# A helical minibinder against a Streptosporangiales DUF4384 protein

The starting design was a 63-residue minibinder that laid its second helix across the strands and adjoining loops of a DUF4384 domain-containing protein from Streptosporangiales. All structures and binding outcomes described here came from computational prediction, not from measurement.

Target sequence: MHGNPMPDSYVYVTEEGVTRHYADGSVEALAWEDVVEVRVVTEDGADVLYILLDRDGEGCVVPRSATDATFLARLRYLPDFDLERFVVAAESAHDGVVVVWRSPDPPSTLPDLEYD

Starting design: HFDPYAAFAGMSFEQRVMFVISVEQVARAGTREAFERGVEQLHRYLGMSREALRVMLREFLRQ

Co-folded model of the target and the binder:
């Protein structure tokens, strides 16, 4: 139930990257070539979130409900992207954070999570 | 009296994830400059006061 509703955020997927625009004018942007890690975050009964991170750990949090088929199509262009791993993570019924993709060499500078 | 854990629990799922990502970034960098950048970024995205965010970040970094 909203007391004073905030406008929904919007995610725009382009050939160049992903931008997320908030009602207060702030923007969260990440070029596809800068993405070094993709995570899927699930919470029981909640939406699924995708996290796209650059080598510094900055990035975009993208709710699945704000995406369309274009987003998945772009993920599949990532080198060695494993669609099955992505789908299994995204359909998890339990709380979790799963690293579903890391850029191949050179290695990511992000903390080692459960990817290996 | 500000309770950083109650504040975190009161955030939306998306906000909690954004906050955790910022904690990870600050922890990896390990510098005062990264901490202050994290405060400013979170302030812009979440709308919380900088003082509250400093308390929250400091507490979560101790974990």
């Amino acid at each position: 139930m909203h007391g004073n509703p905030m406008p929904d955020s919007y995610v725009y997927v382009t050939e160049e990257g992903v931008t997320r625009h908030y009602a207060d004018g702030s923007v969260e942007a990440l070029a596809w070539e800068d993405v070094v890690e993709v995570r899927v975050v699930t919470e029981d009964g909640a939406d699924v979130l995708y996290i796209l991170l650059d080598r510094d750990g900055e990035g975009c949090v993208v709710p699945r409900s704000a995406t369309d088929a274009t987003f998945l199509a772009r993920l599949r262009y990532l080198p060695d992207f494993d669609l099955e791993r992505f789908v299994v993570a995204a359909e998890s019924a339990h709380d979790g954070v799963v690293v579903v993709w890391r850029s191949p060499d050179p290695p990511s500078t992000l903390p080692d999570l459960e990817y290996d | 009296h500000f309770d950083p854990y109650a504040a975190f629990a009161g955030m939306s799922f998306e906000q909690r994830v954004m906050f955790v990502i910022s904690v990870e970034q600050v922890a990896r960098a390990g510098t005062r400059e990264a901490f202050e950048r994290g405060v400013e970024q979170l302030h812009r995205y979440l709308g919380m006061s900088r003082e509250a965010l400093r308390v929250m970040l400091r507490e979560f970094l101790r974990q």

Along helix 2, binder F13, V17, M18 and I21 covered a hydrophobic patch that included target V41, L49, I51 and V61. Around it, binder E14, R16 and E24 formed salt bridges with target R20, E43 and R39, respectively. Helix 3 reached the target through Y45.

## The hydrophobic patch and the helix 3 flank

F13E was predicted to diminish binding severely. The phenylalanine had nestled among target V41, T42, E43, A46, D47 and L49, and with glutamate there the binder could not be placed reliably. A carboxylate probably suited neither the nonpolar side chains nor the acidic loop beside them. F13 stayed.

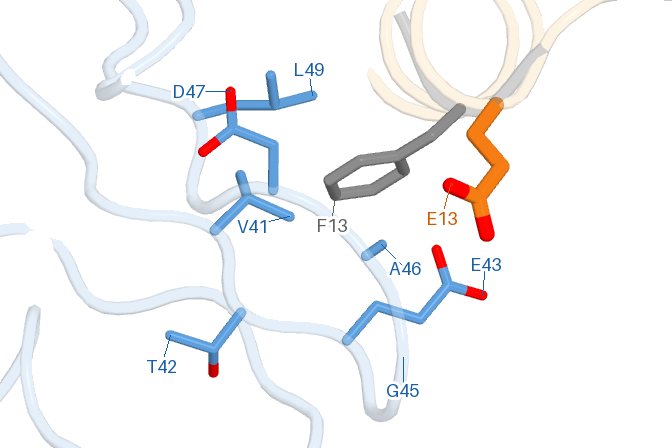
F13E beside target V41, E43, A46, D47 and L49, with the old side chain in gray, the new one in orange and target residues in blue. Throughout, dashed lines are the polar contacts of just the one model drawn; some don't hold up in repeat predictions, and the text doesn't count them.

With Y45R, predicted affinity was higher. The tyrosine had rested against target Y22 and E28. Arginine kept both contacts while adding a salt bridge to that glutamate and a hydrogen bond to target S26, so its long stem apparently stood in for the ring while its tip supplied a complementary charge. This mutant became the working design.

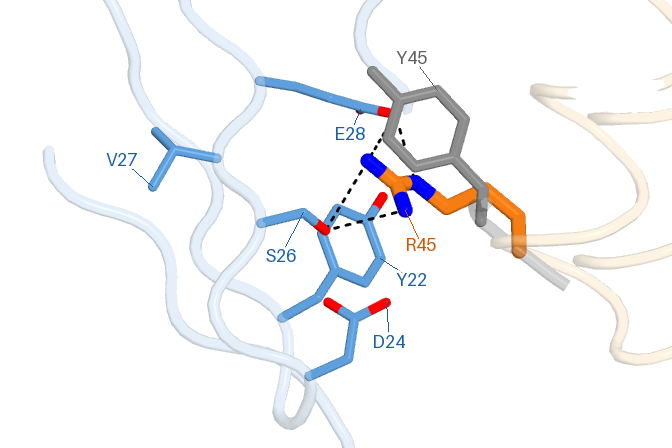
Y45R with target Y22, S26 and E28.

G38A, also in helix 3, was predicted to be neutral. Alanine generally favors a helix more than glycine does, but neither residue made lasting contact with the target, and the swap was not kept.

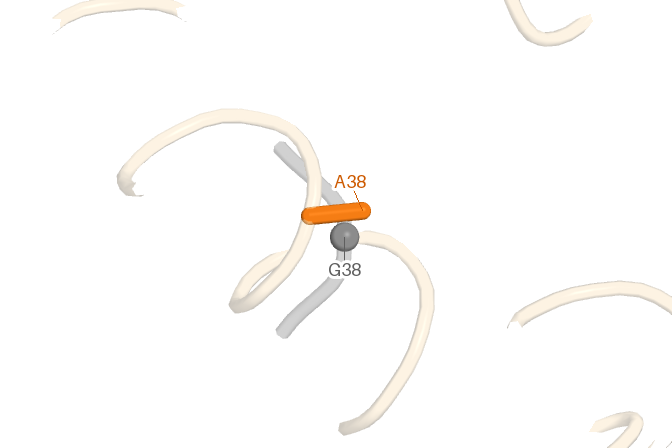
G38A, with no target residue near enough to be drawn.

## The middle and far end of helix 2

The modelled interface deteriorated with E24D. Glutamate had formed a salt bridge with R39 on a target strand, whereas aspartate only grazed it. The charge was unchanged, so the likely cost was the reach lost with one methylene group. E24 was retained.

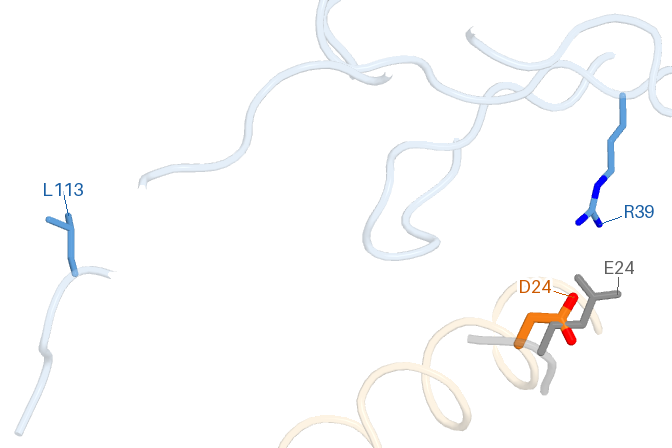
E24D with target R39 and L113.

M18R was predicted to boost binding. In the working design, methionine had only brushed target R20, Y22 and V61. Arginine lay against target V61, hydrogen-bonded to Y22 and formed a salt bridge with E28. It also came close to the positive charge of target R20, but the new polar contacts seemed to outweigh that repulsion. The swap was carried forward alongside Y45R.

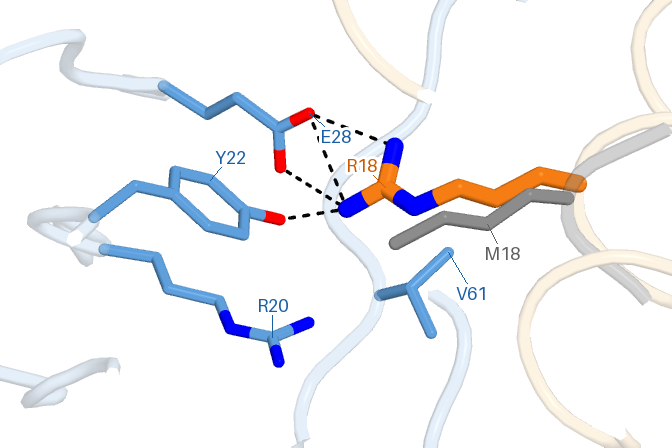
M18R among target R20, Y22, E28 and V61.

Predicted affinity was lower for R28E. By this stage the arginine only skimmed target R55, D56 and G57. Glutamate found no stable partner, and binder Q25 lost its packing against target E58. An added negative charge may have been unwelcome near target D56 and E58, and the working design kept R28.

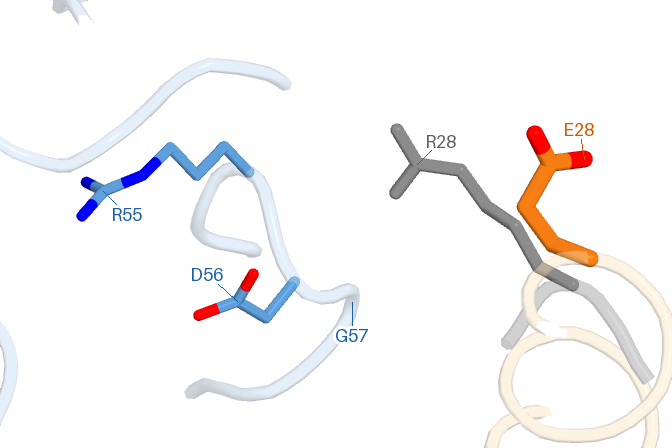
R28E near target R55, D56 and G57.

The double mutant G10N+Q25R improved the modelled interface. Binder Q25 had leaned on target E58 and hydrogen-bonded to it. Arginine made a salt bridge there instead, lay along target G57 and E58, and donated a hydrogen bond to the G57 backbone. In helix 1, N10 lightly touched target G3 where glycine had made no steady contact, while binder R18 and R45 both gained contact with target M6. The new charge pair was the more obvious explanation, but neither swap was tested alone. Both entered the working design.

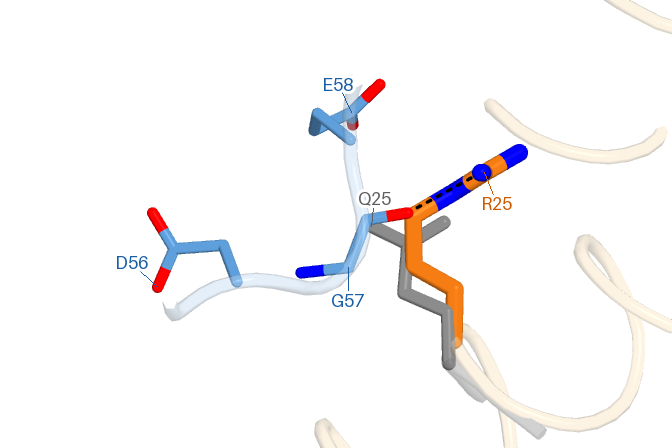
Q25R with target D56, G57 and E58.

## The salt bridges around the patch

E14D was predicted to be strongly deleterious. Besides pairing with target R20, the glutamate had fitted against target M6, L49 and V61. Aspartate preserved the salt bridge but lost that packing, and binder R18 and R45 lost target M6. Charge alone did not seem sufficient here, so the longer side chain probably mattered as a packing surface too. E14 remained.

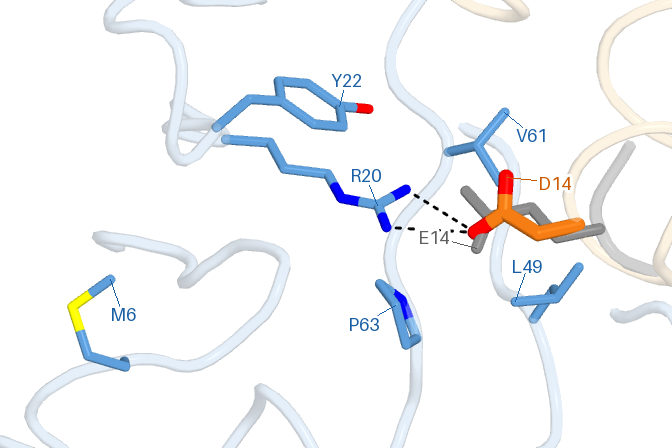
E14D with target M6, R20, L49 and V61.

For R16E, predicted affinity was much lower. The swap replaced a salt bridge to E43, in a target loop, with two neighboring negative charges that presumably repelled each other. The contacts of binder R18 and R45 with target M6 disappeared again, and the mutant was set aside.

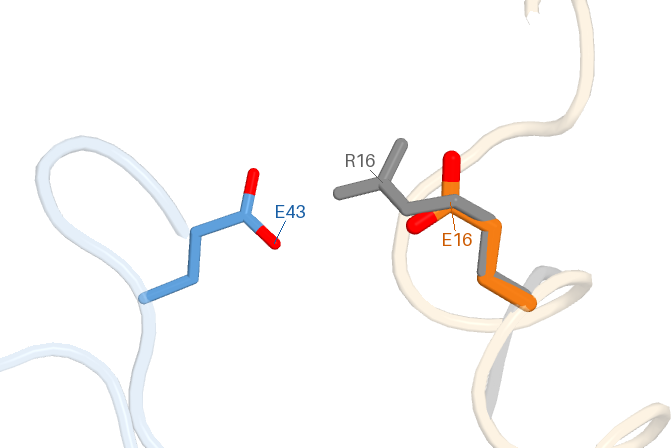
R16E opposite target E43.

The modelled interface deteriorated sharply with E14Y+R18V. Tyrosine hydrogen-bonded to target R20 and lay against R20, V61 and P63, but could not supply the salt bridge. Valine kept only target V61 from the arginine's set of partners. The binder shifted, bringing V17 onto target V61, while its R45 exchanged a hydrogen bond with target S26 for one with Y22, left M6 and approached the like charge of R20. This mutant alone could not apportion the damage, and neither swap was kept.

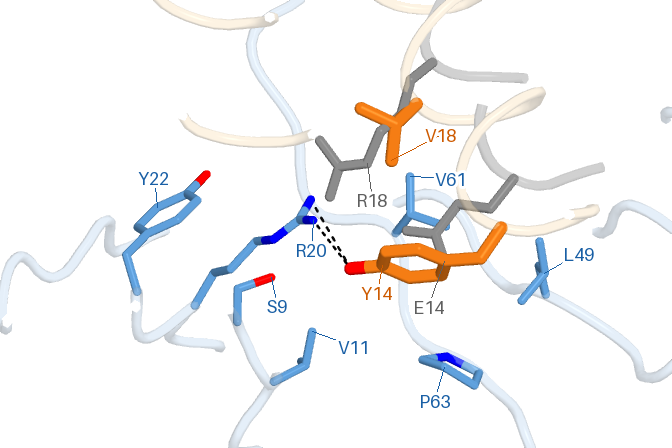
E14Y+R18V with target R20, Y22, L49, V61 and P63.

E24N+R37Y was predicted to diminish binding greatly. Asparagine scarcely reached target R39, the glutamate's former partner. On helix 3, binder R37 had formed a salt bridge with target E58, and tyrosine offered a hydrogen bond and packing in its place. Losing both charge pairs was a plausible cause, although their shares could not be separated. The working design was unchanged.

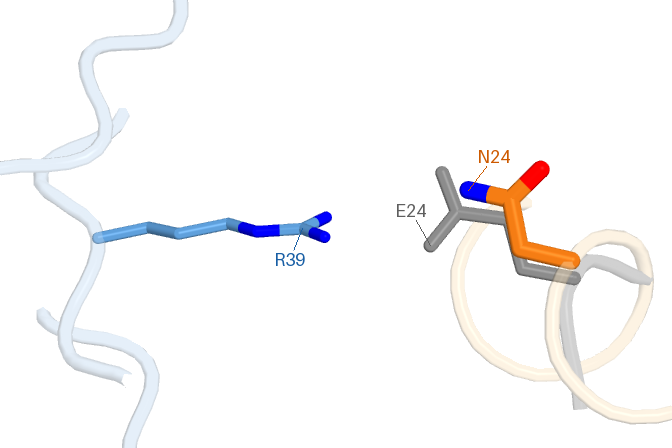
E24N next to target R39.

R16M gave a far lower predicted affinity. Methionine abandoned the salt bridge with target E43 and found no other lasting contact, while binder E14, R18 and R45 all lost target M6. Because a neutral residue also fared badly here, repulsion was unlikely to be the whole story for R16E. The positive charge itself appeared valuable, and R16 stayed.

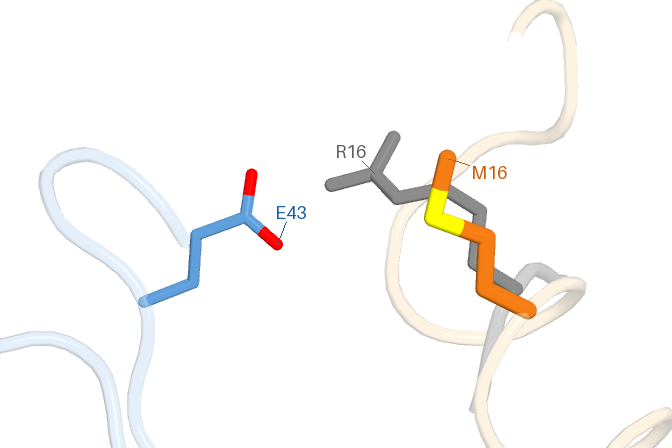
R16M opposite target E43.

## The edge of helix 3

R44Q left predicted affinity about the same. Unlike the neighboring binder R45, neither arginine nor glutamine at this position engaged the target consistently. This suggested that positive charge helped through specific pairings more than through the binder's overall charge. The swap was not adopted.

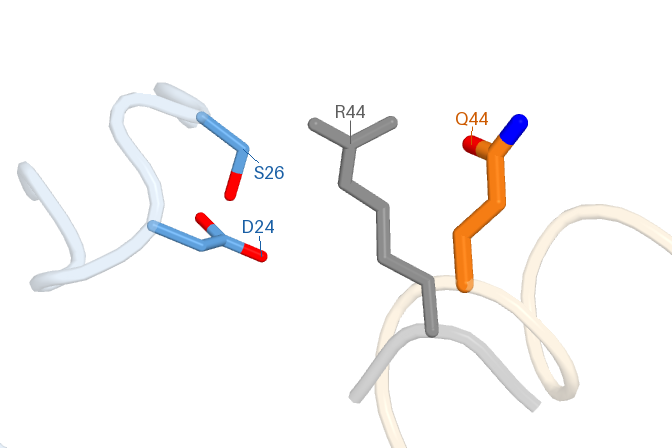
R44Q with target D24 and S26.

## The early turns of helix 2

F13R was predicted to be highly deleterious. Arginine formed a salt bridge with target E43, hydrogen-bonded to the backbone of V41 and D47, and still lay against E43, A46 and L49. However, the ring's packing against target V41 and T42 was gone, binder E14 lost target M6 and L49, and binder R18 lost M6. New contacts from binder E14 to target Y22 and from binder I21 to target L53 did not compensate. Together with F13E, this pointed to a site that preferred a nonpolar ring to either charge, and F13 was retained.

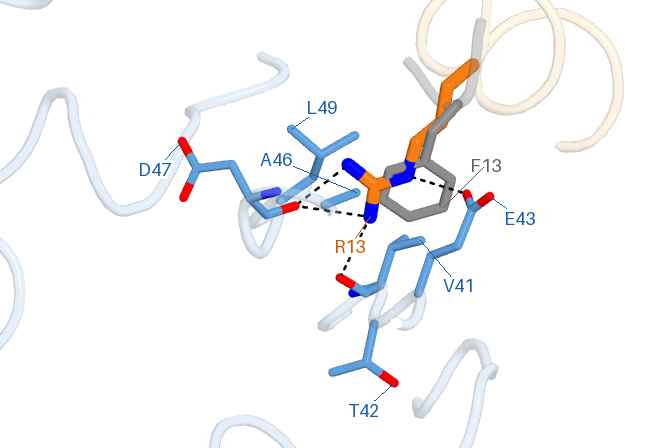
F13R among target V41, T42, E43, A46, D47 and L49.

With R18V on its own, the modelled interface deteriorated greatly. Valine still met target V61 but gave up the contact with M6, the hydrogen bond to Y22 and the salt bridge with E28. Binder E14 also came away from target V61. As with the original methionine, a nonpolar side chain seemed to leave the polar partners here unserved. R18 stayed. Its loss could have been enough to explain the earlier E14Y+R18V result, which left the effect of E14Y unresolved.

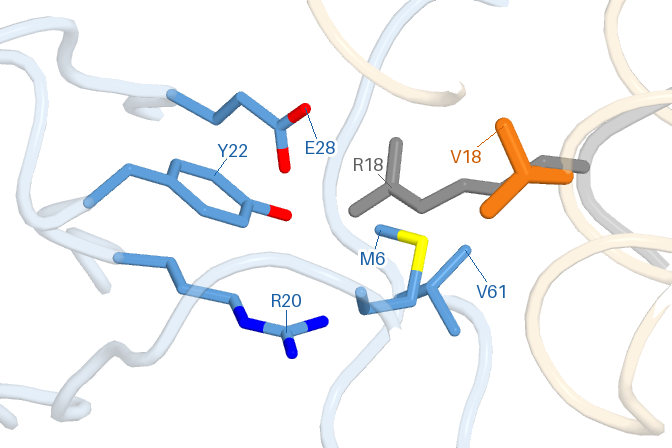
R18V with target M6, R20, Y22, E28 and V61.

Predicted affinity was much lower for N10L+E14V. Binder N10 had only glanced off target G3, whereas E14 had paired with target R20 and rested on M6, L49 and V61. The mutant had no dependable placement, so there were no new contacts to interpret. The E14D result made position 14 the likelier culprit, but N10L could not be cleared, and both swaps were dropped.

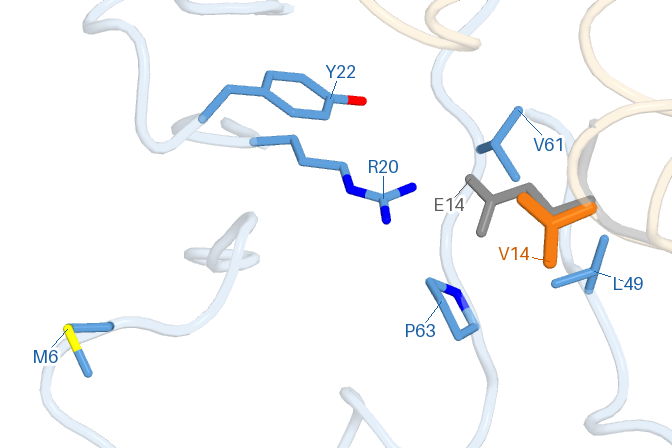
E14V with target M6, R20, L49 and V61.

## The interface as a whole

The best design carried G10N+M18R+Q25R+Y45R. Its predicted affinity was far higher than that of the start, and its interface was modelled with confidence.

Final design: HFDPYAAFANMSFEQRVRFVISVERVARAGTREAFERGVEQLHRRLGMSREALRVMLREFLRQ

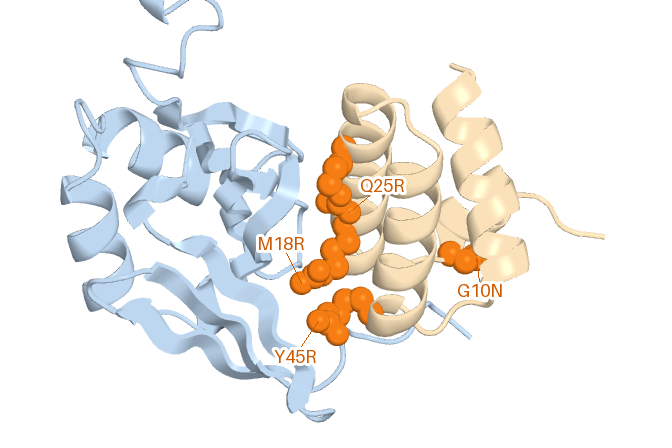
The final complex, with the target in pale blue, the binder in pale orange and side chains that differ from the start as orange spheres.

The predictions favored a hydrophobic center on helix 2, with an aromatic F13 against target V41, A46 and L49. Binder V17 and I21 continued that surface over target L49 and I51, although neither was varied. Around the center, the preferred side chains were long and charged: glutamate at binder positions 14 and 24 for target R20 and R39, and arginine at 16 for target E43 and at 18 and 45 for target E28. Binder R25 and R37 paired with target E58, helped by a hydrogen bond from binder Q41, though both arginines were tested only in double mutants.

The models disfavored charge at binder position 13, shorter acids at 14 or 24, removal of arginine at 16 or 18, and an acid at 28. The mild swaps at 38 and 44, which made no steady contact, mattered little. Overall, the predictions favored keeping the nonpolar patch covered and meeting the charges around it with opposite charges on side chains long enough to reach.